Q: A methionine, with its flexible, oily side chain, lies in the binding site of this target, an SCP2 domain-containing protein from Bacillales. Here are the two chains.

Target: MINVSVEATLVELAQKIKANPKPIRGFFAVYHFVLGGEENGTYEIKFGNDEATYRLGITEQAGCTLELSGENFIKLVQGTLNPAAALVTGKLKIKGDMGLSLKLQTLLYSYQTSSLRAGNE

Starting minibinder: MESEEEEEERRIEEKIETIKVLIEKSRELKKYGSEELRDNFEEDPEEAEEAVRMFRKMLDEQLEILEKELIKLRKKLKRLRRRRSQ

Predicted starting complex, target first:
Amino acid sequence: MINVSVEATLVELAQKIKANPKPIRGFFAVYHFVLGGEENGTYEIKFGNDEATYRLGITEQAGCTLELSGENFIKLVQGTLNPAAALVTGKLKIKGDMGLSLKLQTLLYSYQTSSLRAGNE
Amino acid sequence: MESEEEEEERRIEEKIETIKVLIEKSRELKKYGSEELRDNFEEDPEEAEEAVRMFRKMLDEQLEILEKELIKLRKKLKRLRRRRSQ
Repeated sequence: MINVSVEATLVELAQKIKANPKPIRGFFAVYHFVLGGEENGTYEIKFGNDEATYRLGITEQAGCTLELSGENFIKLVQGTLNPAAALVTGKLKIKGDMGLSLKLQTLLYSYQTSSLRAGNE
Repeated sequence: MESEEEEEERRIEEKIETIKVLIEKSRELKKYGSEELRDNFEEDPEEAEEAVRMFRKMLDEQLEILEKELIKLRKKLKRLRRRRSQ
């Protein structure tokens, strides 16, 4: 069952990126987010060509896979989840390229600030 | 075929390696990644400096958590290896 809040979070993120692609300029990567609990399923997020697209379901291999609950995914994108604490307690698992996991944190942080949020058009 | 004890030791070793890589890359990000983040806020230099300061603070908090866990895992691994050598 897909959580509407997860979809809303992805829509909002994709819109912020389209409005200001600077944090992802020149960045090409595929991420998988394996959501557990009530929101069973894997979201594939692709960065490239100054945009981010997402879908439910896998079409290619990811450079980095993050496993967490849908609730914690929403918190991760919004900037209210401490990923180190989540990793230590087993609420977050990261597989693949650890550099991509930190790049994700950096680009998400850029979209979590008030300037980028306020300038979204 | 691995025993349960050998598998646990391997899992701890793998987690230690993952945490070490994350610590190393987080330190590099803290030291060198500030310039990229500033460029994302070039329209408002004061906001850029605040964003960088807060990002570094966030990384410091995450590093503390990871470094404490690394110490715990190394102690656990040492105890596990000592028991198996008896």

How do they meet?

A: That methionine is the target's M98, and the binder's first helix lies against it. The second helix runs past the target's Y109, Q105 and A84. All structures and binding effects here are model predictions, so experiments might show something different. Each variant is compared with the reference, the best design up to that point.

Q: The binder's E47, in the second helix, only grazes the target's T113. What does E47Q do?

A: Predicted binding is weaker, so the starting design remains the reference. The glutamine rests against the target's L116. The mutation removes a negative charge while keeping nearly the same shape, but the contacts do not explain the loss.

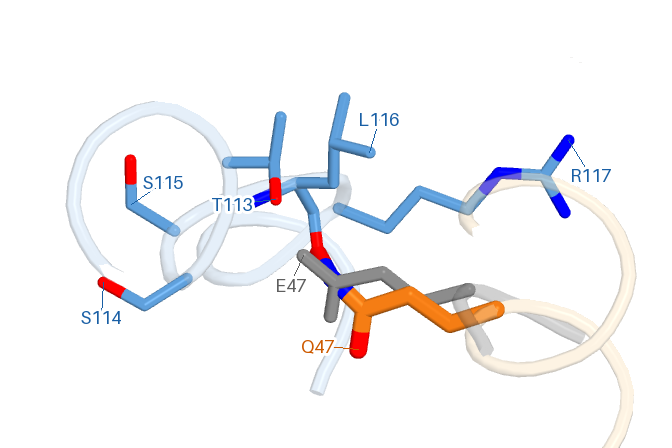
E47Q near the target's T113, L116 and R117, with the old side chain gray, the new one orange and target residues blue. These views use one predicted model apiece and draw its polar contacts as dashes; the text counts only contacts that most of the models share.

Q: Further along that helix, the binder's Q62 lies against the target's P83 and A84 and hydrogen-bonds to its Q105. What about Q62D?

A: This variant ranks lower and is set aside. Aspartate keeps the hydrogen bond and the contact with A84, but no longer reaches P83. It is one carbon shorter and negatively charged, and this variant alone cannot separate the two changes.

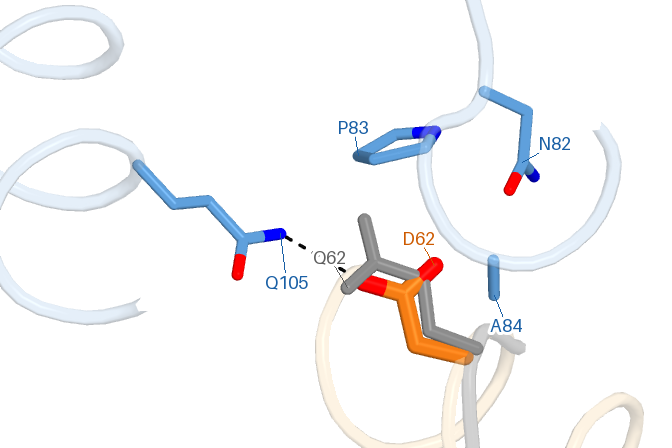
Q62D with the target's P83, A84 and Q105.

Q: The binder's E69, also in the second helix, sits against the target's V88. How does E69G fare?

A: It is predicted to improve binding and becomes the reference. Glycine makes only faint contact with V88. Valine offers a carboxylate no polar partner, so the gain may come from removing a charge beside a hydrophobic surface.

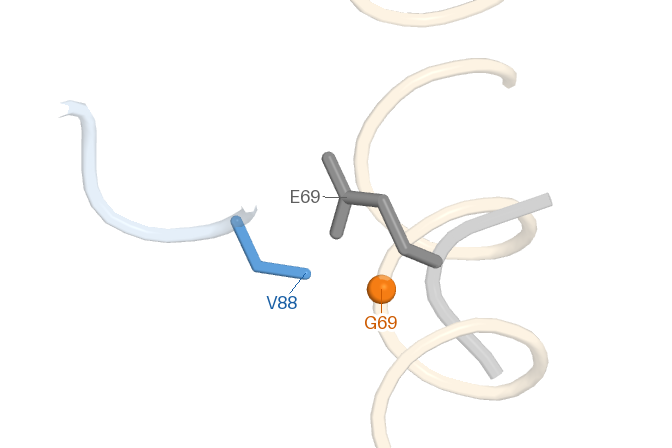
E69G beside the target's V88.

Q: In the first helix of this reference, the binder's T18 touches the target's L87 and M98. What happens with T18S?

A: Predicted binding is much weaker, and threonine stays. Serine merely brushes the target's I94 and M98. The binder's L22 and K25 also lose contact with M98, and K25 with the target's G99. Serine lacks only a methyl group, which suggests that this methyl helps seat the helix on the hydrophobic patch.

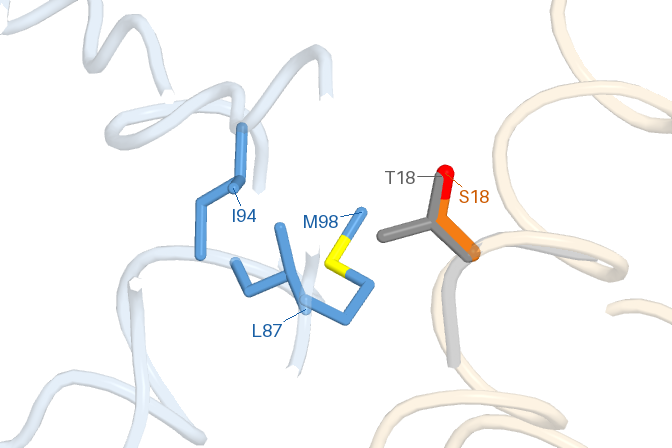
T18S among the target's L87, I94 and M98.

Q: The binder's L66, in the second helix, rests on the target's A84. What is the effect of L66F?

A: The ranking is about the same, so leucine is kept. The ring touches both A84 and L87 of the target, while the binder's Q62 loses contact with the target's P83. There seems to be room for a larger hydrophobic residue, but no net benefit.

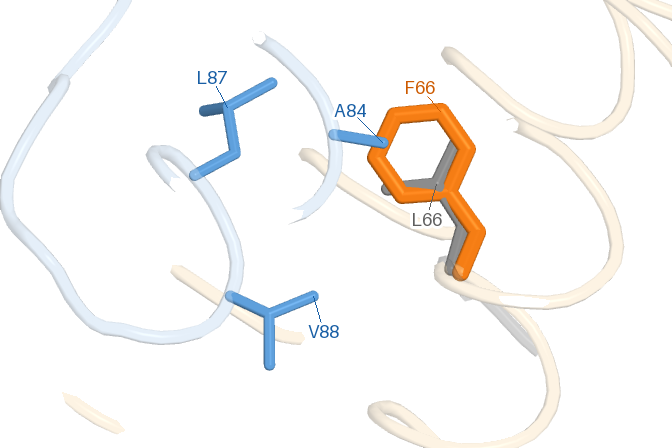
L66F with the target's A84, L87 and V88.

Q: In the current reference, the binder's E47 lies against the target's R117, forming a salt bridge and a backbone hydrogen bond. What does E47K do?

A: Predicted binding hardly changes, and the mutation is not adopted. Lysine has no lasting contact with the target. Since even reversing the charge is tolerated, the salt bridge probably contributes little, as is common for ion pairs exposed to water.

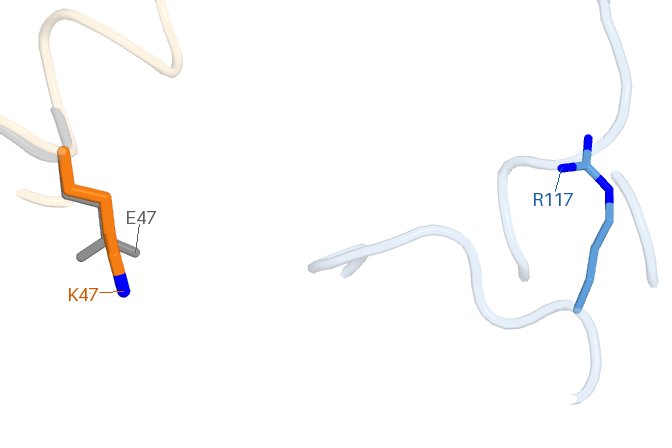
E47K near the target's R117.

Q: The binder's M58, midway along the second helix, contacts the target's Q105 and Y109. And M58Y?

A: It ranks about level with the reference, which stands. Tyrosine only skims the target's P83 and Q105. The binder's Q62 gains a hydrogen bond to the target's N82, while the binder's K25, L37 and N40 lose their links to the target's M98, Y109 and S110, respectively. The interface appears to adjust around the rigid ring at little overall cost.

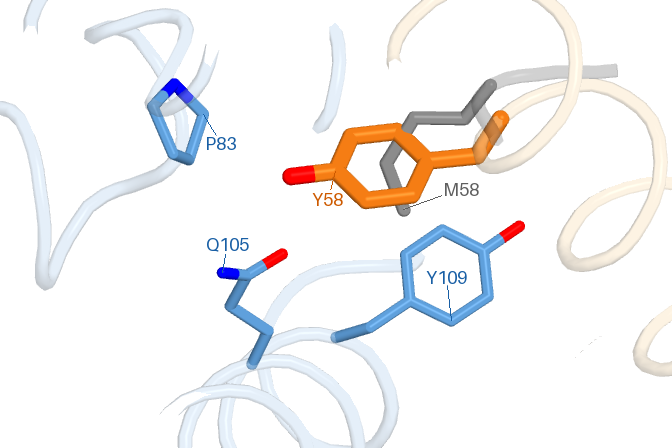
M58Y with the target's P83, Q105 and Y109.

Q: One turn earlier, the binder's F55 lies on the target's T106 and Y109. How does F55M compare?

A: The predicted effect is roughly neutral, and phenylalanine stays. Methionine makes just a light contact with T106. The binder's L29 replaces its L22 against the target's L102, and the binder's N40 reaches the target's R25. The binder's K25 and L37 come away from the target's M98 and Y109. A shift in pose may make up for the missing ring.

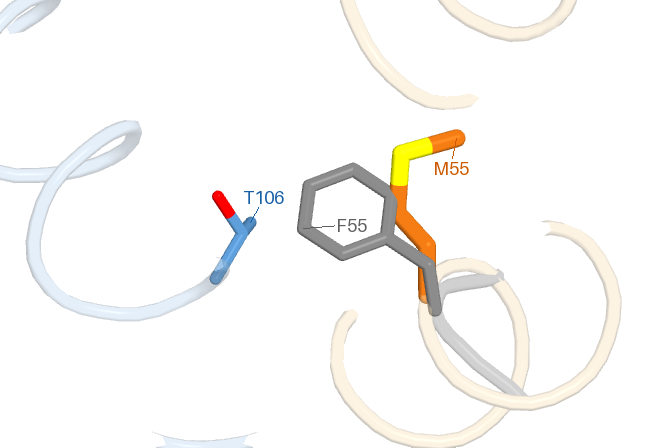
F55M near the target's T106, with the old binder laid onto the new pose.

Q: The binder's E36, in the first helix, forms a salt bridge with the target's K103. What comes of E36L?

A: Predicted binding is essentially unchanged, as is the reference. Leucine cannot pair with lysine and finds no consistent contact of its own. This salt bridge, too, looks dispensable.

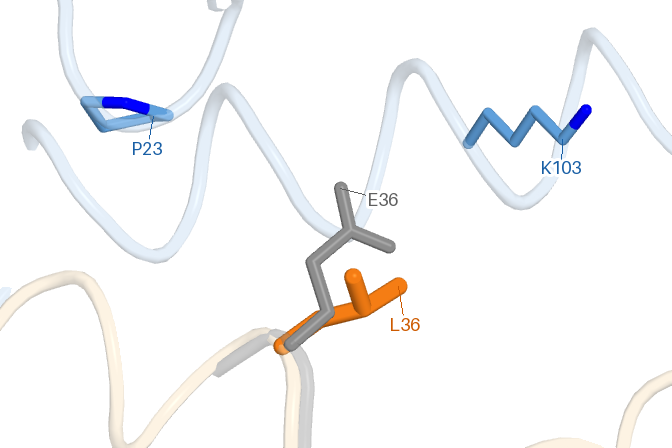
E36L near the target's P23 and K103.

Q: Back at the binder's E47, paired with the target's R117, what does E47Y give?

A: A similar ranking, so glutamate is retained. Tyrosine lies against the target's T113 and R117 and hydrogen-bonds to the T113 backbone. The binder's D44 takes over the salt bridge to R117, and its F41 meets the target's S110. The position seems to accept very different side chains, which leaves the earlier loss with glutamine, on the starting design, unexplained.

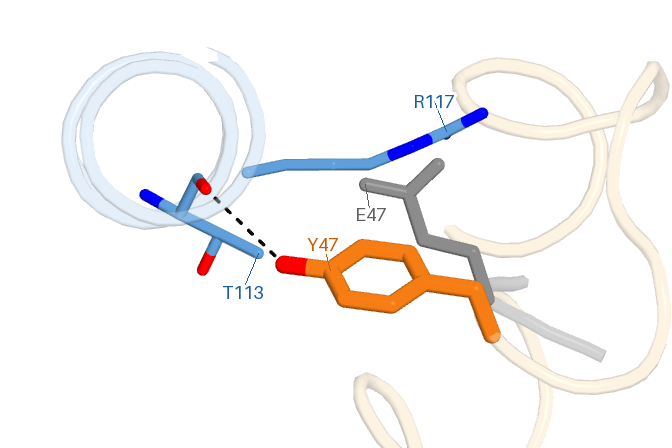
E47Y with the target's T113 and R117.

Q: The binder's L22, in the first helix, sits against the target's M98 and L102. What about L22E?

A: It is predicted to impair binding severely and is dropped. Glutamate touches the target's L87 instead, while the binder's K25 and L29 meet the target's L102. The binder's T18 loses the target's M98, and its K15 loses a hydrogen bond to the backbone of the target's V88. A charge is costly to bury among nonpolar side chains, which probably pushes the helix out of place.

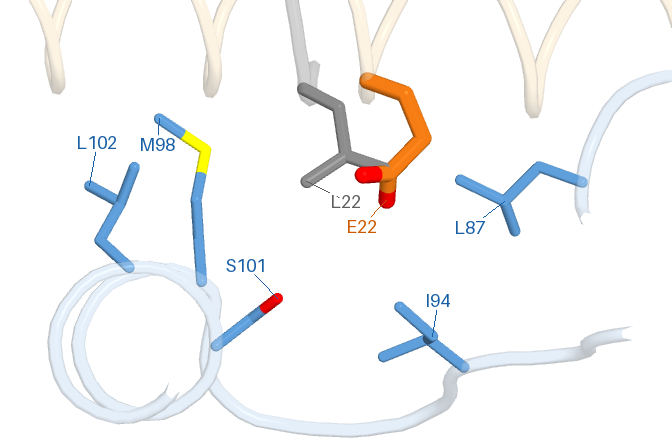
L22E among the target's L87, I94, M98, S101 and L102.

Q: A turn further on, the binder's K25 lies across the target's M98 and G99. How does K25F do?

A: This variant is predicted to bind far more weakly, so lysine stays. The ring keeps both contacts and adds the target's L102, so the contacts alone do not account for the drop. Perhaps the spot suits a slender, flexible chain whose charged tip can reach water better than it suits a broad ring.

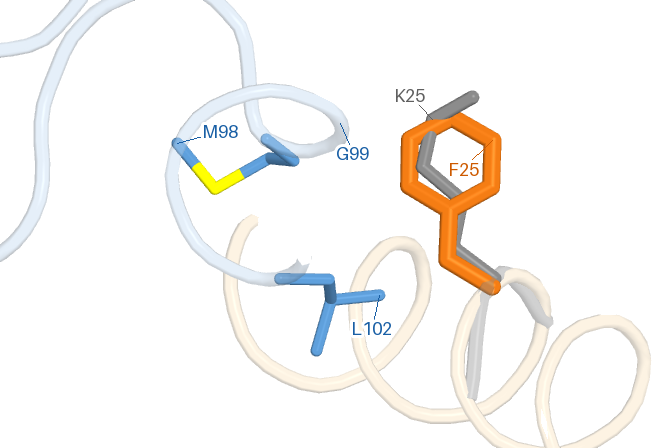
K25F against the target's M98, G99 and L102.

Q: The binder's L37, late in the first helix, touches the target's Y109. What does L37W change?

A: Very little in predicted binding, and it is not carried forward. Tryptophan spreads over the target's T106, Y109 and S110. Meanwhile, the binder's E36 loses its salt bridge to the target's K103, and the binder's N40 loses the target's P23 and S110. The added surface may simply offset what its neighbors give up.

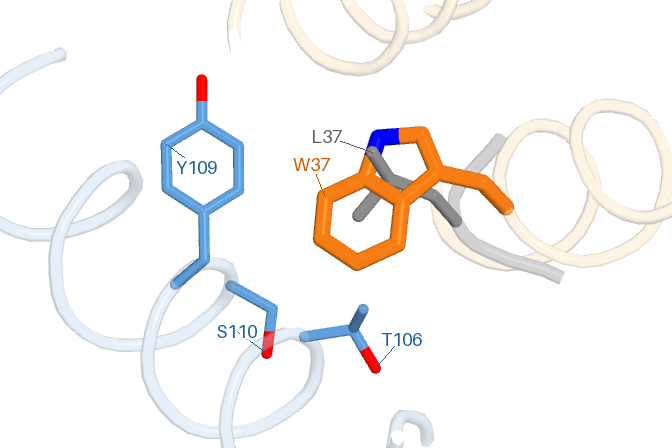
L37W with the target's T106, Y109 and S110.

Q: The binder's A51, in the second helix, has a backbone hydrogen bond to the target's Y109. What is the result of A51R?

A: Predicted binding is stronger, and this variant becomes the reference, with E69G still in place. Arginine keeps the hydrogen bond and also lies against Y109, although the binder's M58 loses contact with that tyrosine. Arginine's long chain and flat, charged end both suit an aromatic ring, which may explain the gain.

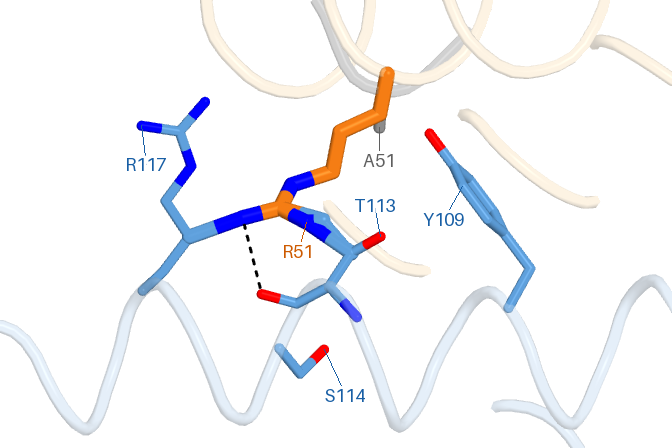
A51R with the target's Y109, T113, S114 and R117.

Q: The binder's Q62 still contacts the target's P83 and A84 and hydrogen-bonds to its Q105. What happens with Q62E?

A: It ranks about the same, and glutamine is kept. Glutamate preserves all those contacts. It has the charge of aspartate but the length of glutamine, so the earlier loss with Q62D probably reflects shorter reach, though the two were made on different references.

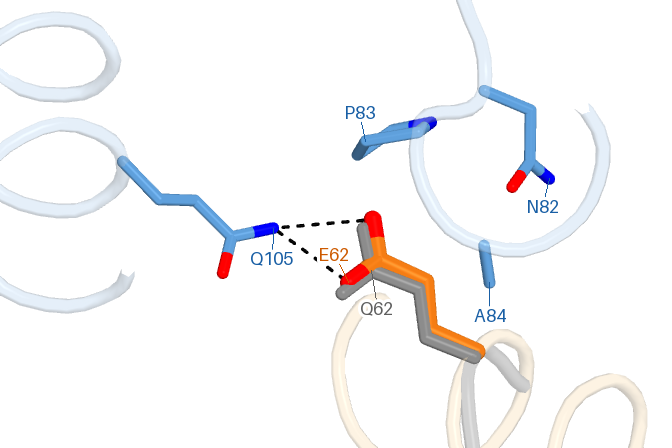
Q62E with the target's P83, A84 and Q105.

Q: The binder's V21, in the first helix, rests on the target's M98. How does V21G fare?

A: The predicted effect is negligible, and the reference holds. Glycine scarcely touches M98, while the binder's K25 gains contact with the target's L102. The valine seems peripheral to this patch, or its neighbor compensates.

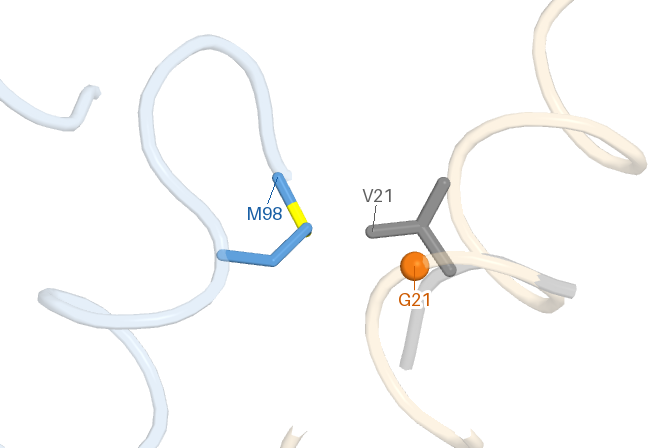
V21G beside the target's M98.

Q: Which design is best overall?

A: The one carrying E69G+A51R. It ranks higher than the starting design, and its interface is predicted with confidence.

Final minibinder: MESEEEEEERRIEEKIETIKVLIEKSRELKKYGSEELRDNFEEDPEEAEERVRMFRKMLDEQLEILEKGLIKLRKKLKRLRRRRSQ

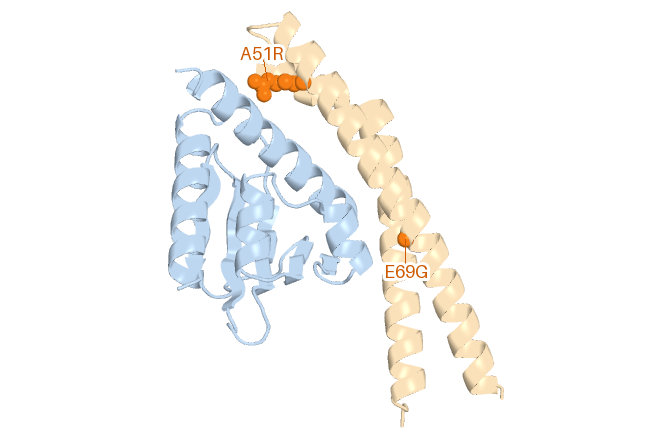
The whole final complex, with the target pale blue, the binder pale orange and the side chains that differ from the start shown as orange spheres.

Q: What does this target want from a binder?

A: The predictions favor a close fit to the hydrophobic patch formed by the target's L87, M98 and L102. The binder positions most sensitive to mutation gather there: threonine at 18, nonpolar leucine at 22 and flexible lysine at 25. Along the second helix, they favor arginine at 51 against the target's Y109, a side chain as long as glutamine or glutamate at 62 to span the target's P83 and Q105, and glycine over glutamate at 69, near the target's V88.

Binder positions 21, 36, 37, 55, 58 and 66 tolerate the single mutations tried, and the salt bridges to the target's K103 and R117 appear optional, although glutamine at binder position 47 ranks lower. Extra contacts do not by themselves improve predicted binding. The changes to avoid most are shortening 62 and, above all, removing the methyl at 18, placing a negative charge at 22 or putting a bulky ring at 25.